# Designing a minibinder against Enterocin A immunity protein

## The starting design and its site

The starting design is a 76-residue minibinder that lays a helix and a small β-sheet against the Enterocin A immunity protein from Streptococcus. All structures and binding outcomes described here are computational estimates, and none has been measured.

Target sequence: MSALKWFSGGKNRKKEAVRILDLLIASHAQGYNQSQHFIKVLHQYQDELQSNGTSVPLIISRINVELASVLKEGKITVTPQESDYLKQLRAVSNIRYGY

Starting binder sequence: SIEYMTWKDLDKFIDRQSKEYPDGIEMKTGEDPEDPGSLMTIVMLWKKKDGKTYRLNLRVVKEGNLLRVTITPSVN

This is the structural model for those sequences.
């Protein structure tokens, strides 16, 4: 189906990604094993999303890739809830239209 | 072909390829079990009047401070 696929996409994806980042920041900041580096990176990505008006899906995909690296390199521990938030953020970055 | 890009370069590359708006696009973030080490894959396709589907597949791997982007066009 060659749909008129409205990007509810750009604006809606941005809003959802920002919301998930808020939840991650709040959850991680309250934890016993918090990483200030992780929190700083999450804030930086959130700011970038809110100021950027182009290629929103690609920006979110980049954020997901870079967050995986940040967690691995920093050996940062996340809770099961935070792991679920990261899974949700990944889902926001995946695109499938017109297939 | 293989191109070495920053994330900004990749964004610009996709914008250039998308001047003719694709009929389909798929982007998957994360390691692909069939291609360990990949960061993401992007496929754009165009269904043209000749009845053929033109695809551009991008496979992105981190290499140092750059991305190694393998670009594979196909027609079927």
């Amino acid at each position: 189906m060659s749909a008129l696929k409205w990007f509810s996409g750009g604006k809606n994806r941005k809003k959802e990604a920002v919301r998930i980042l808020d939840l991650l920041i709040a959850s991680h900041a309250q934890g016993y094993n918090q990483s200030q580096h992780f929190i700083k990176v999450l804030h930086q990505y959130q700011d970038e999303l809110q100021s950027n008006g182009t290629s929103v899906p690609l920006i979110i995909s980049r954020i997901n890739v870079e967050l995986a690296s940040v967690l691995k390199e920093g050996k940062i521990t996340v809770t099961p809830q935070e792991s679920d938030y990261l899974k949700q953020l990944r889902a926001v970055s995946n695109i499938r239209y017109g297939y | 072909s293989i191109e070495y890009m920053t994330w900004k370069d990749l964004d610009k590359f996709i914008d250039r390829q998308s001047k003719e708006y694709p009929d389909g696009i798929e982007m998957k973030t994360g390691e692909d079990p069939e291609d360990p080490g990949s960061l993401m894959t992007i496929v754009m396709l165009w269904k043209k009047k000749d009845g053929k589907t033109y695809r551009l597949n991008l496979r992105v791997v981190k290499e140092g401070n750059l991305l190694r982007v393998t670009i594979t066009p196909s027609v079927n």

The binder's second strand pairs with a short target strand, with backbone hydrogen bonds joining binder I25 to target Y97 and binder M27 to target I95. Along this strand, binder E26 forms a salt bridge with target R96, and binder T29 hydrogen-bonds to target S61, S93 and N94.

From the binder's first helix, W7, L10 and D11 gather around target L58. The binder's third strand sets L39 against target V65, M40 against target L58 and S61, and V43 and L45 against the target's terminal Y99. Each variant below makes one swap in the running best and is compared with it.

## The binder's helix, third strand and loop

The swap D9E is predicted to be harmless but brings no gain, so the starting design remains the running best. Position 9, in the binder's first helix, makes no lasting contact with the target as either aspartate or glutamate. An extra methylene with the same charge probably changes little that the target can sense.

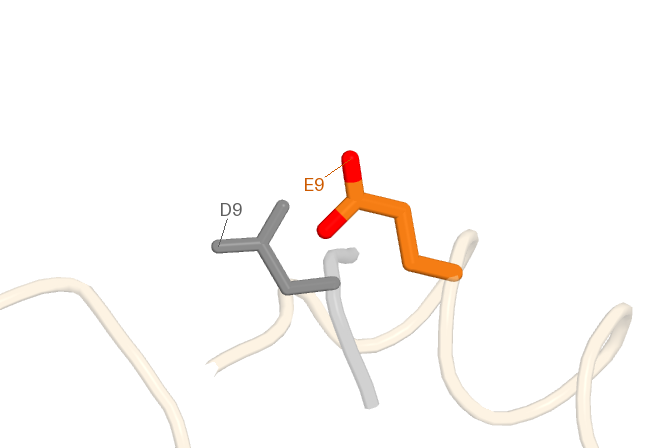
Binder swap D9E, with no target residue near enough to draw; close-ups show the old side chain in gray, the new one in orange and target residues in blue. The close-ups each come from a single predicted structure, whose polar contacts are dashed; some don't hold up in repeat predictions, and the text doesn't count them.

With L39A, the modelled interface deteriorates sharply, and the swap is dropped. Leucine 39 reaches from the binder's third strand to V65 on a target helix, whereas the alanine variant cannot be placed reliably on the target at all. A methyl group is probably too short to cover this hydrophobic spot.

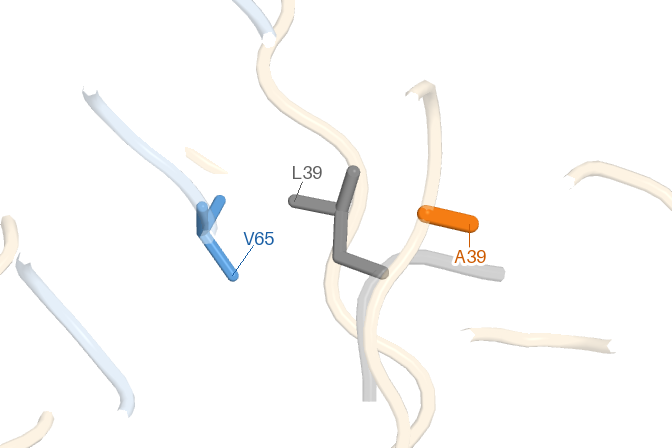
Binder swap L39A beside target V65.

E34D is expected to help, and this variant becomes the running best. Neither acid at this binder loop position holds a contact with the target. The gains appear elsewhere: binder D15 now lies against target K5, and binder K47 hydrogen-bonds to the backbone of target G98. The shorter side chain may alter how the loop settles, but the contacts do not show how that produces the gains.

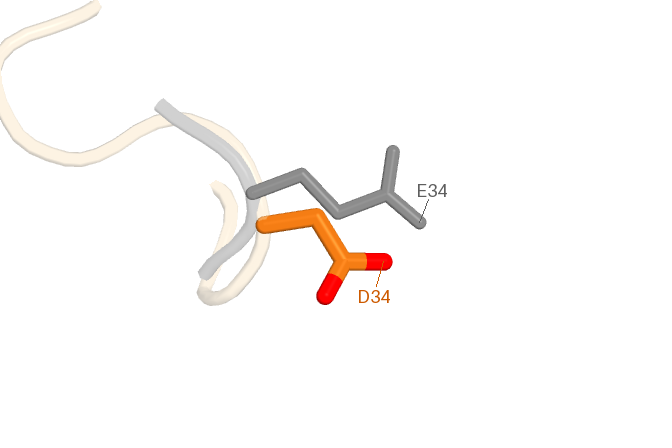
Binder swap E34D, with no target residue close enough to appear.

## The paired strand and its flanks

Predicted affinity decreases steeply with G24D, which is not kept. Glycine 24, in the binder's second strand, only grazes target F7, Y97 and G98, and with aspartate there the complex has no dependable arrangement. Glycine may be needed because space is tight, or because it allows a backbone shape that other residues resist.

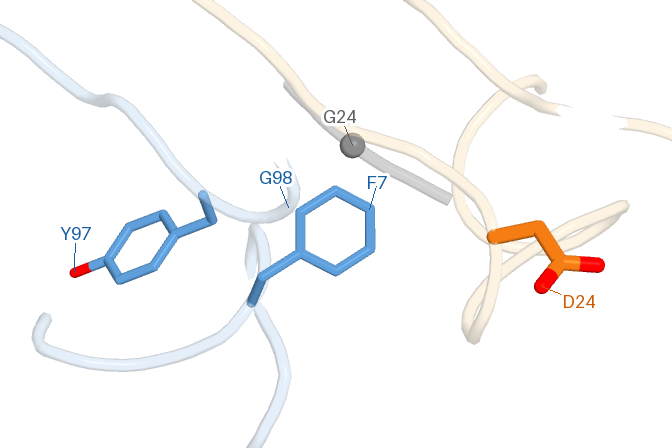
Binder swap G24D, laid onto the earlier design's pose, with target F7, Y97 and G98.

The E26L variant is predicted to bind far worse and is set aside. Binder E26 lies against target R96 and Y99 and forms a salt bridge with the arginine. Leucine offers similar bulk without the charge, and its variant has no trustworthy placement. The charge pair probably helps hold the two strands in register.

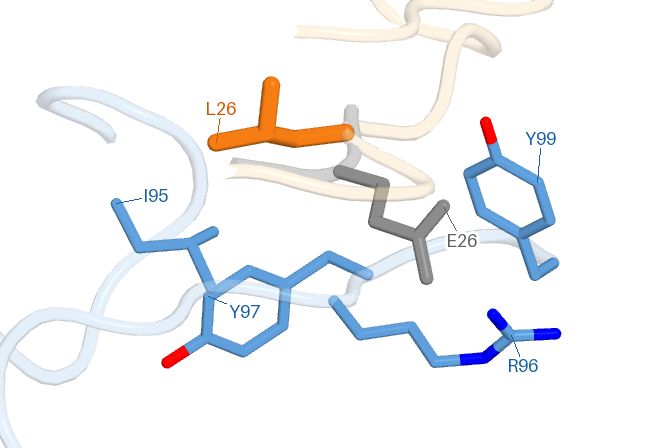
Binder swap E26L, laid onto the earlier design's pose, with target I95, R96, Y97 and Y99.

Shortening the binder's helix residue 14 through I14A is expected to hurt, so isoleucine stays. It rests against target W6, which alanine no longer reaches, and the bond from binder K47 to target G98 also disappears. Binder W7, D11 and D15 pick up contacts with target V65, T54 and S2, respectively, but these apparently cannot replace the hydrophobic cover on the tryptophan.

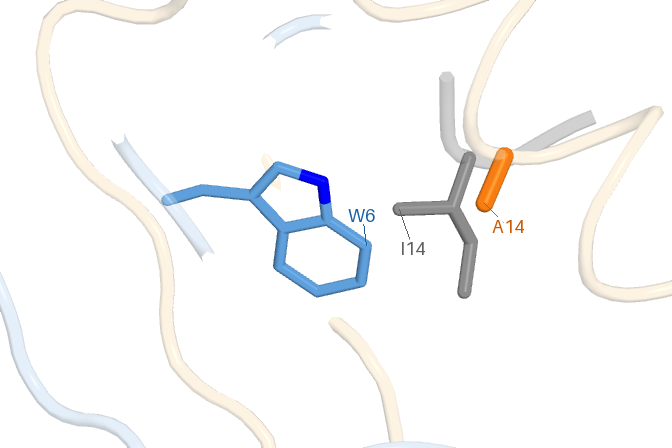
Binder swap I14A beside target W6.

L45V is predicted to be very harmful and is discarded. In the binder's third strand, valine still touches target Y99, as leucine does. The losses lie elsewhere, as binder D15, I25 and M40 give up their side-chain contacts with target K5, Y97 and S61, respectively. Leucine may support the seating of the whole sheet, although the local contact does not explain so large a decline.

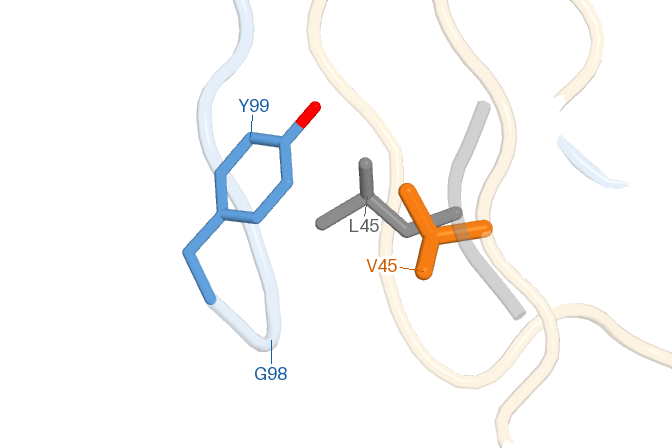
Binder swap L45V with target G98 and Y99.

For M27I, too, the modelled interface deteriorates greatly, and methionine is retained. Binder M27 sits against target L58 and I95. Isoleucine keeps the I95 contact and its backbone hydrogen bond, but meets target L4 in place of L58. Binder L10 also leaves L58, and binder D15 and M40 lose their partners, while binder W7 gains target V65. A flexible, unbranched chain seems to suit the space between the target's helix and strand better than one branched near the backbone.

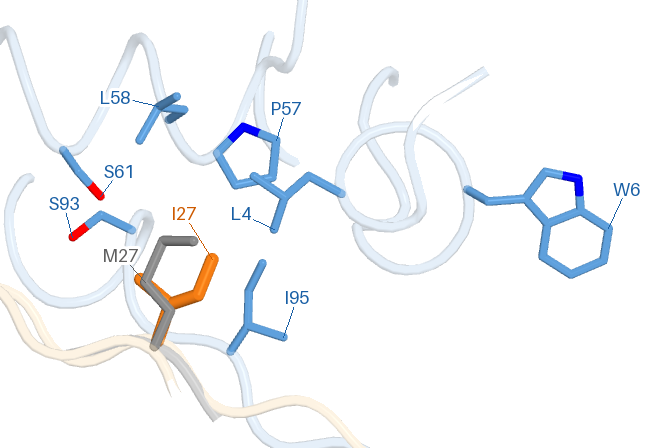
Binder swap M27I among target L4, W6, P57, L58, S61, S93 and I95.

The converse exchange nearby, I25M, is expected to hurt badly and is also rejected. Binder I25 nestles among target W6, F7 and Y97 while its backbone pairs with Y97. With methionine, no convincing complex emerges. Isoleucine is compact and favors strand geometry, which plausibly suits this aromatic cluster. Taken together, positions 25 and 27 suggest that shape matters as well as hydrophobicity.

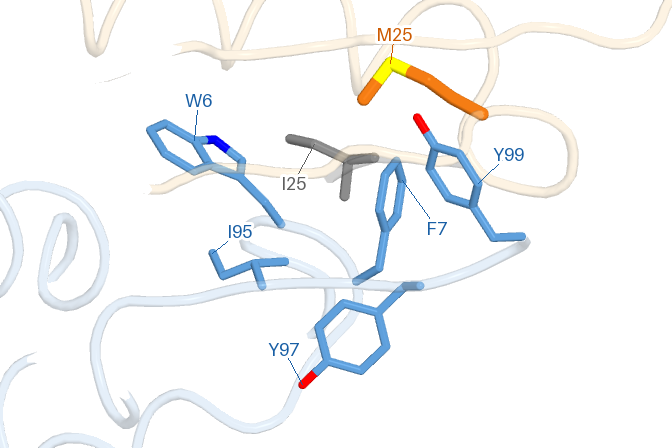
Binder swap I25M, laid onto the earlier design's pose, with target W6, F7, I95, Y97 and Y99.

Predicted affinity decreases with E26T, leaving the running best unchanged. Threonine loses the salt bridge to target R96 and only brushes target I95 and Y99. The contacts from binder D15, M40 and K47 lapse as well. Although threonine suits a strand, it shares leucine's lack of charge, which strengthens the inference that this binder position needs an acid able to reach the arginine.

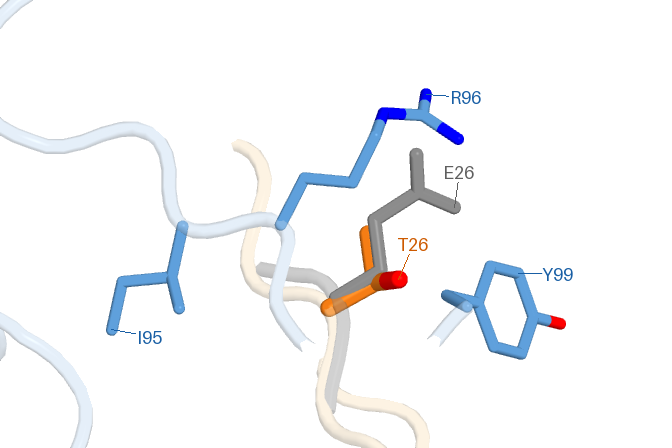
Binder swap E26T with target I95, R96 and Y99.

## The strand's end near target R90

With E31P, the modelled interface improves greatly, and the swap joins E34D in the running best. Neither glutamate nor proline at this end of the binder's second strand has a persistent target contact, but the binder shifts its position. Binder D23 now pairs its backbone with target Y99, and binder W7 meets target V65 and hydrogen-bonds to target E66. In exchange, binder L10, E26 and T29 stop resting against target L58, Y99 and S61, respectively. The benefit appears to come from the new seating, and may owe as much to removing glutamate as to adding proline.

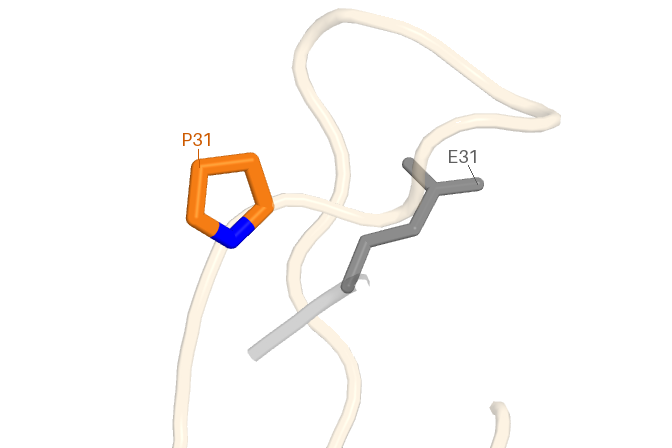
Binder swap E31P, with no target residue within drawing range.

The neighboring swap G30Q is predicted to be helpful and is carried forward. Glycine makes no sustained contact, and glutamine only skims target R90. Nearby, however, binder T29 settles against R90 and hydrogen-bonds to target S93, while binder M27 gains target S61 and loses target W6. Replacing a flexible glycine may steady the strand and so position its neighbors better.

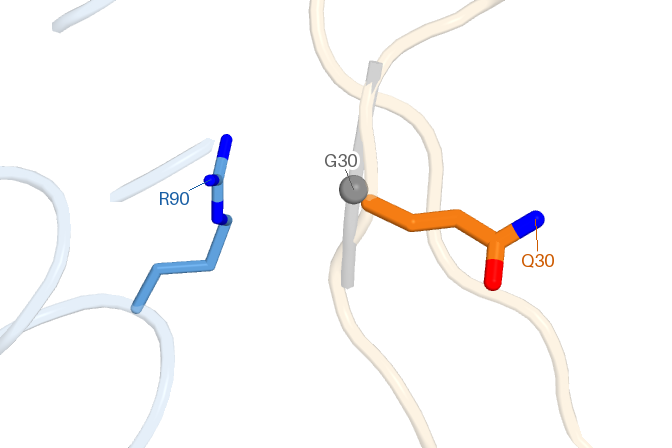
Binder swap G30Q beside target R90.

The T29S variant is predicted to bind worse and is not adopted. Serine preserves binder T29's hydrogen bonds with target S61 and N94 and its contact with target R90, but loses the bond to target S93. Binder M27 trades S61 back for W6, binder P31 loses a contact it has by now made with R90, and the bond from binder W7 to target E66 breaks. Threonine's methyl group probably helps orient its hydroxyl and keep the strand extended.

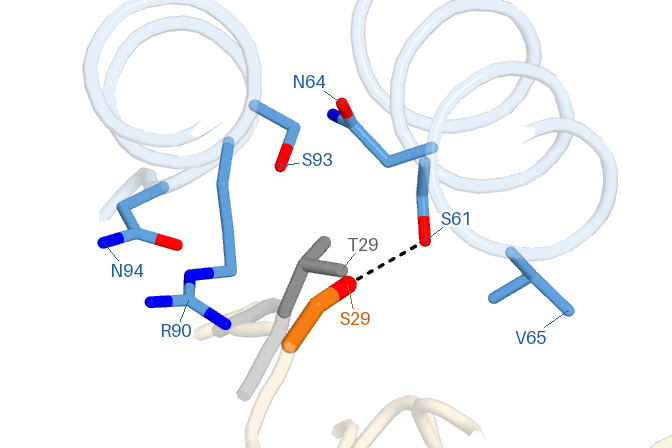
Binder swap T29S with target S61, N64, V65, R90, S93 and N94.

## Around the rim of the interface

I14V is expected to hurt, and the binder again keeps its isoleucine. Valine is only one carbon smaller, yet like alanine it fails to maintain the contact with target W6. No other contact changes, so reach from the binder's helix to this tryptophan is the likeliest explanation.

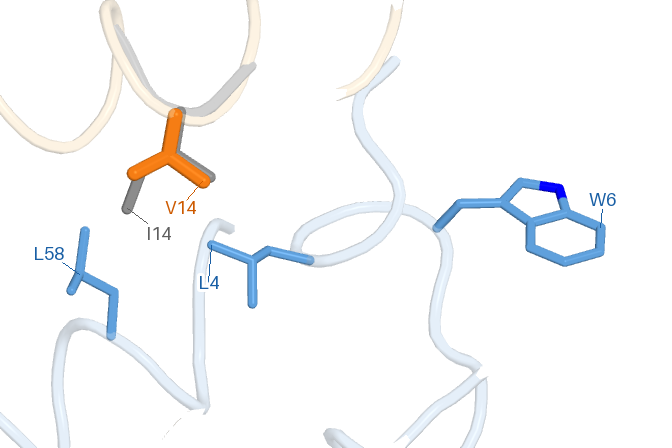
Binder swap I14V with target L4, W6 and L58.

Predicted affinity is essentially unchanged by P31Q, and the running best keeps proline. Glutamine gives up the contact with target R90, and binder P36 loses its backbone hydrogen bond to target K72. Both contacts thus seem dispensable. The result also suggests that the earlier gain at position 31 does not require a proline ring, at least with Q30 present.

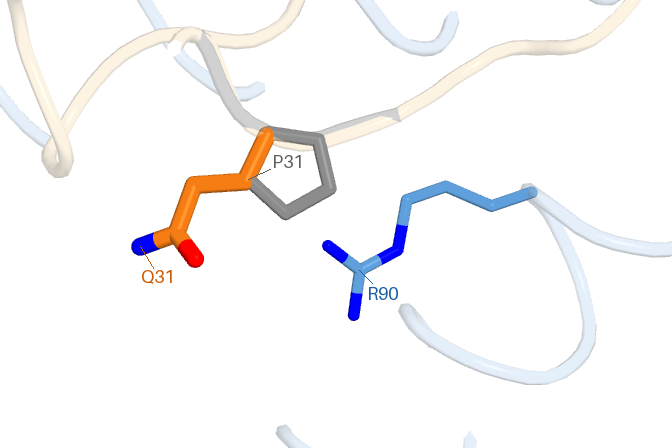
Binder swap P31Q beside target R90.

Reversing a charge in the binder's loop with D35K is predicted to be harmless, though it offers no advantage and is not taken up. Aspartate forms a salt bridge with target K72, which the new lysine scarcely touches. This bridge is probably exposed and mobile enough for water to replace it cheaply, in contrast to the one between binder E26 and target R96.

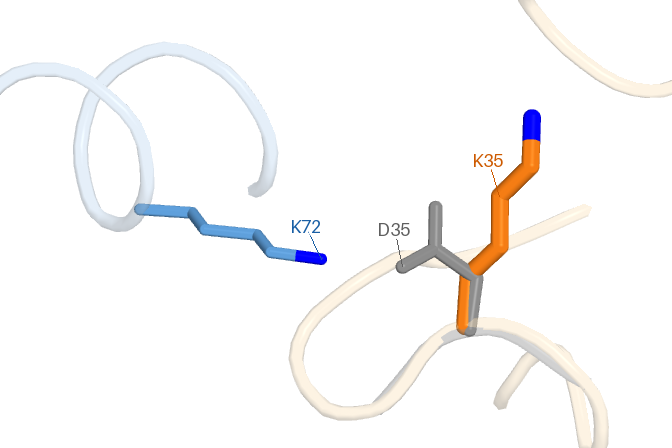
Binder swap D35K beside target K72.

The same reversal in the binder's second strand, D23K, is predicted to be very harmful and is dropped. Binder D23 lies against target Y99 and hydrogen-bonds to it, including a link between their backbones. Lysine makes only glancing contact with target Y97 and G98, and the binder moves. Its helix gains contacts with target S2, A3 and L4, while binder T29 loses target R90 and binder D35 and P36 lose target K72. The short aspartate appears to secure this end of the strand pairing in a way that a long, positive side chain cannot.

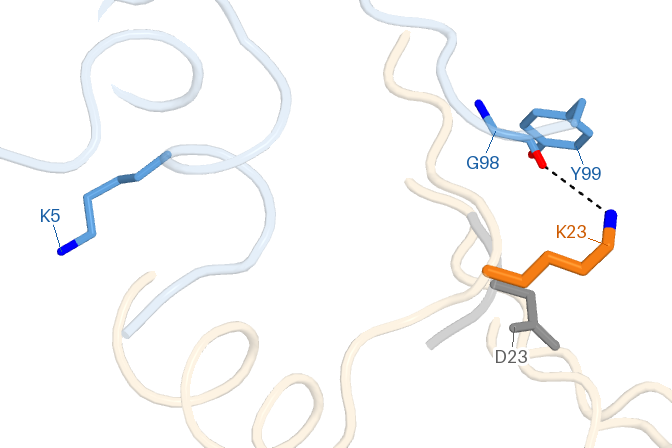
Binder swap D23K with target K5, G98 and Y99.

## What the target asks of a binder

The best design overall carries E34D, E31P and G30Q. It is predicted to bind far better than the starting design, and its interface is modelled with confidence.

Final binder sequence: SIEYMTWKDLDKFIDRQSKEYPDGIEMKTQPDPDDPGSLMTIVMLWKKKDGKTYRLNLRVVKEGNLLRVTITPSVN

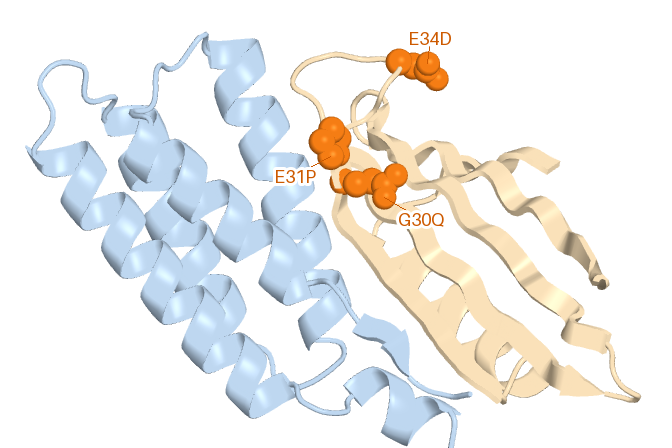
The final complex, with the target in pale blue, the binder in pale orange and the side chains that differ from the start as orange spheres.

The predictions favor a binder strand that pairs with target I95, Y97 and Y99 and carries closely fitted side chains. On the binder, that means aspartate at 23 against target Y99, glycine at 24, isoleucine at 25 against target W6 and Y97, and glutamate at 26 opposite target R96. The strand continues with a flexible methionine at 27 between target L58 and I95, and a threonine at 29 bonding to target S61 and S93.

Around this strand, the predictions favor full-sized hydrophobic residues on the binder: isoleucine at 14 to reach target W6, leucine at 39 to cover target V65, and leucine at 45, perhaps as support for the sheet. Binder W7 and D11 also contact target L58, and binder W46 and K48 contact target Y99, but these positions are untested.

The predicted gains arise beside the core, from glutamine over glycine at binder position 30, proline or apparently glutamine over glutamate at 31, and aspartate over glutamate at 34. Binder positions 9 and 35 tolerate the swaps tried. The changes the predictions disfavor are shortening the hydrophobic contacts or T29, exchanging isoleucine and methionine along the paired strand, putting an acid at 24, and removing the acids at 23 or 26.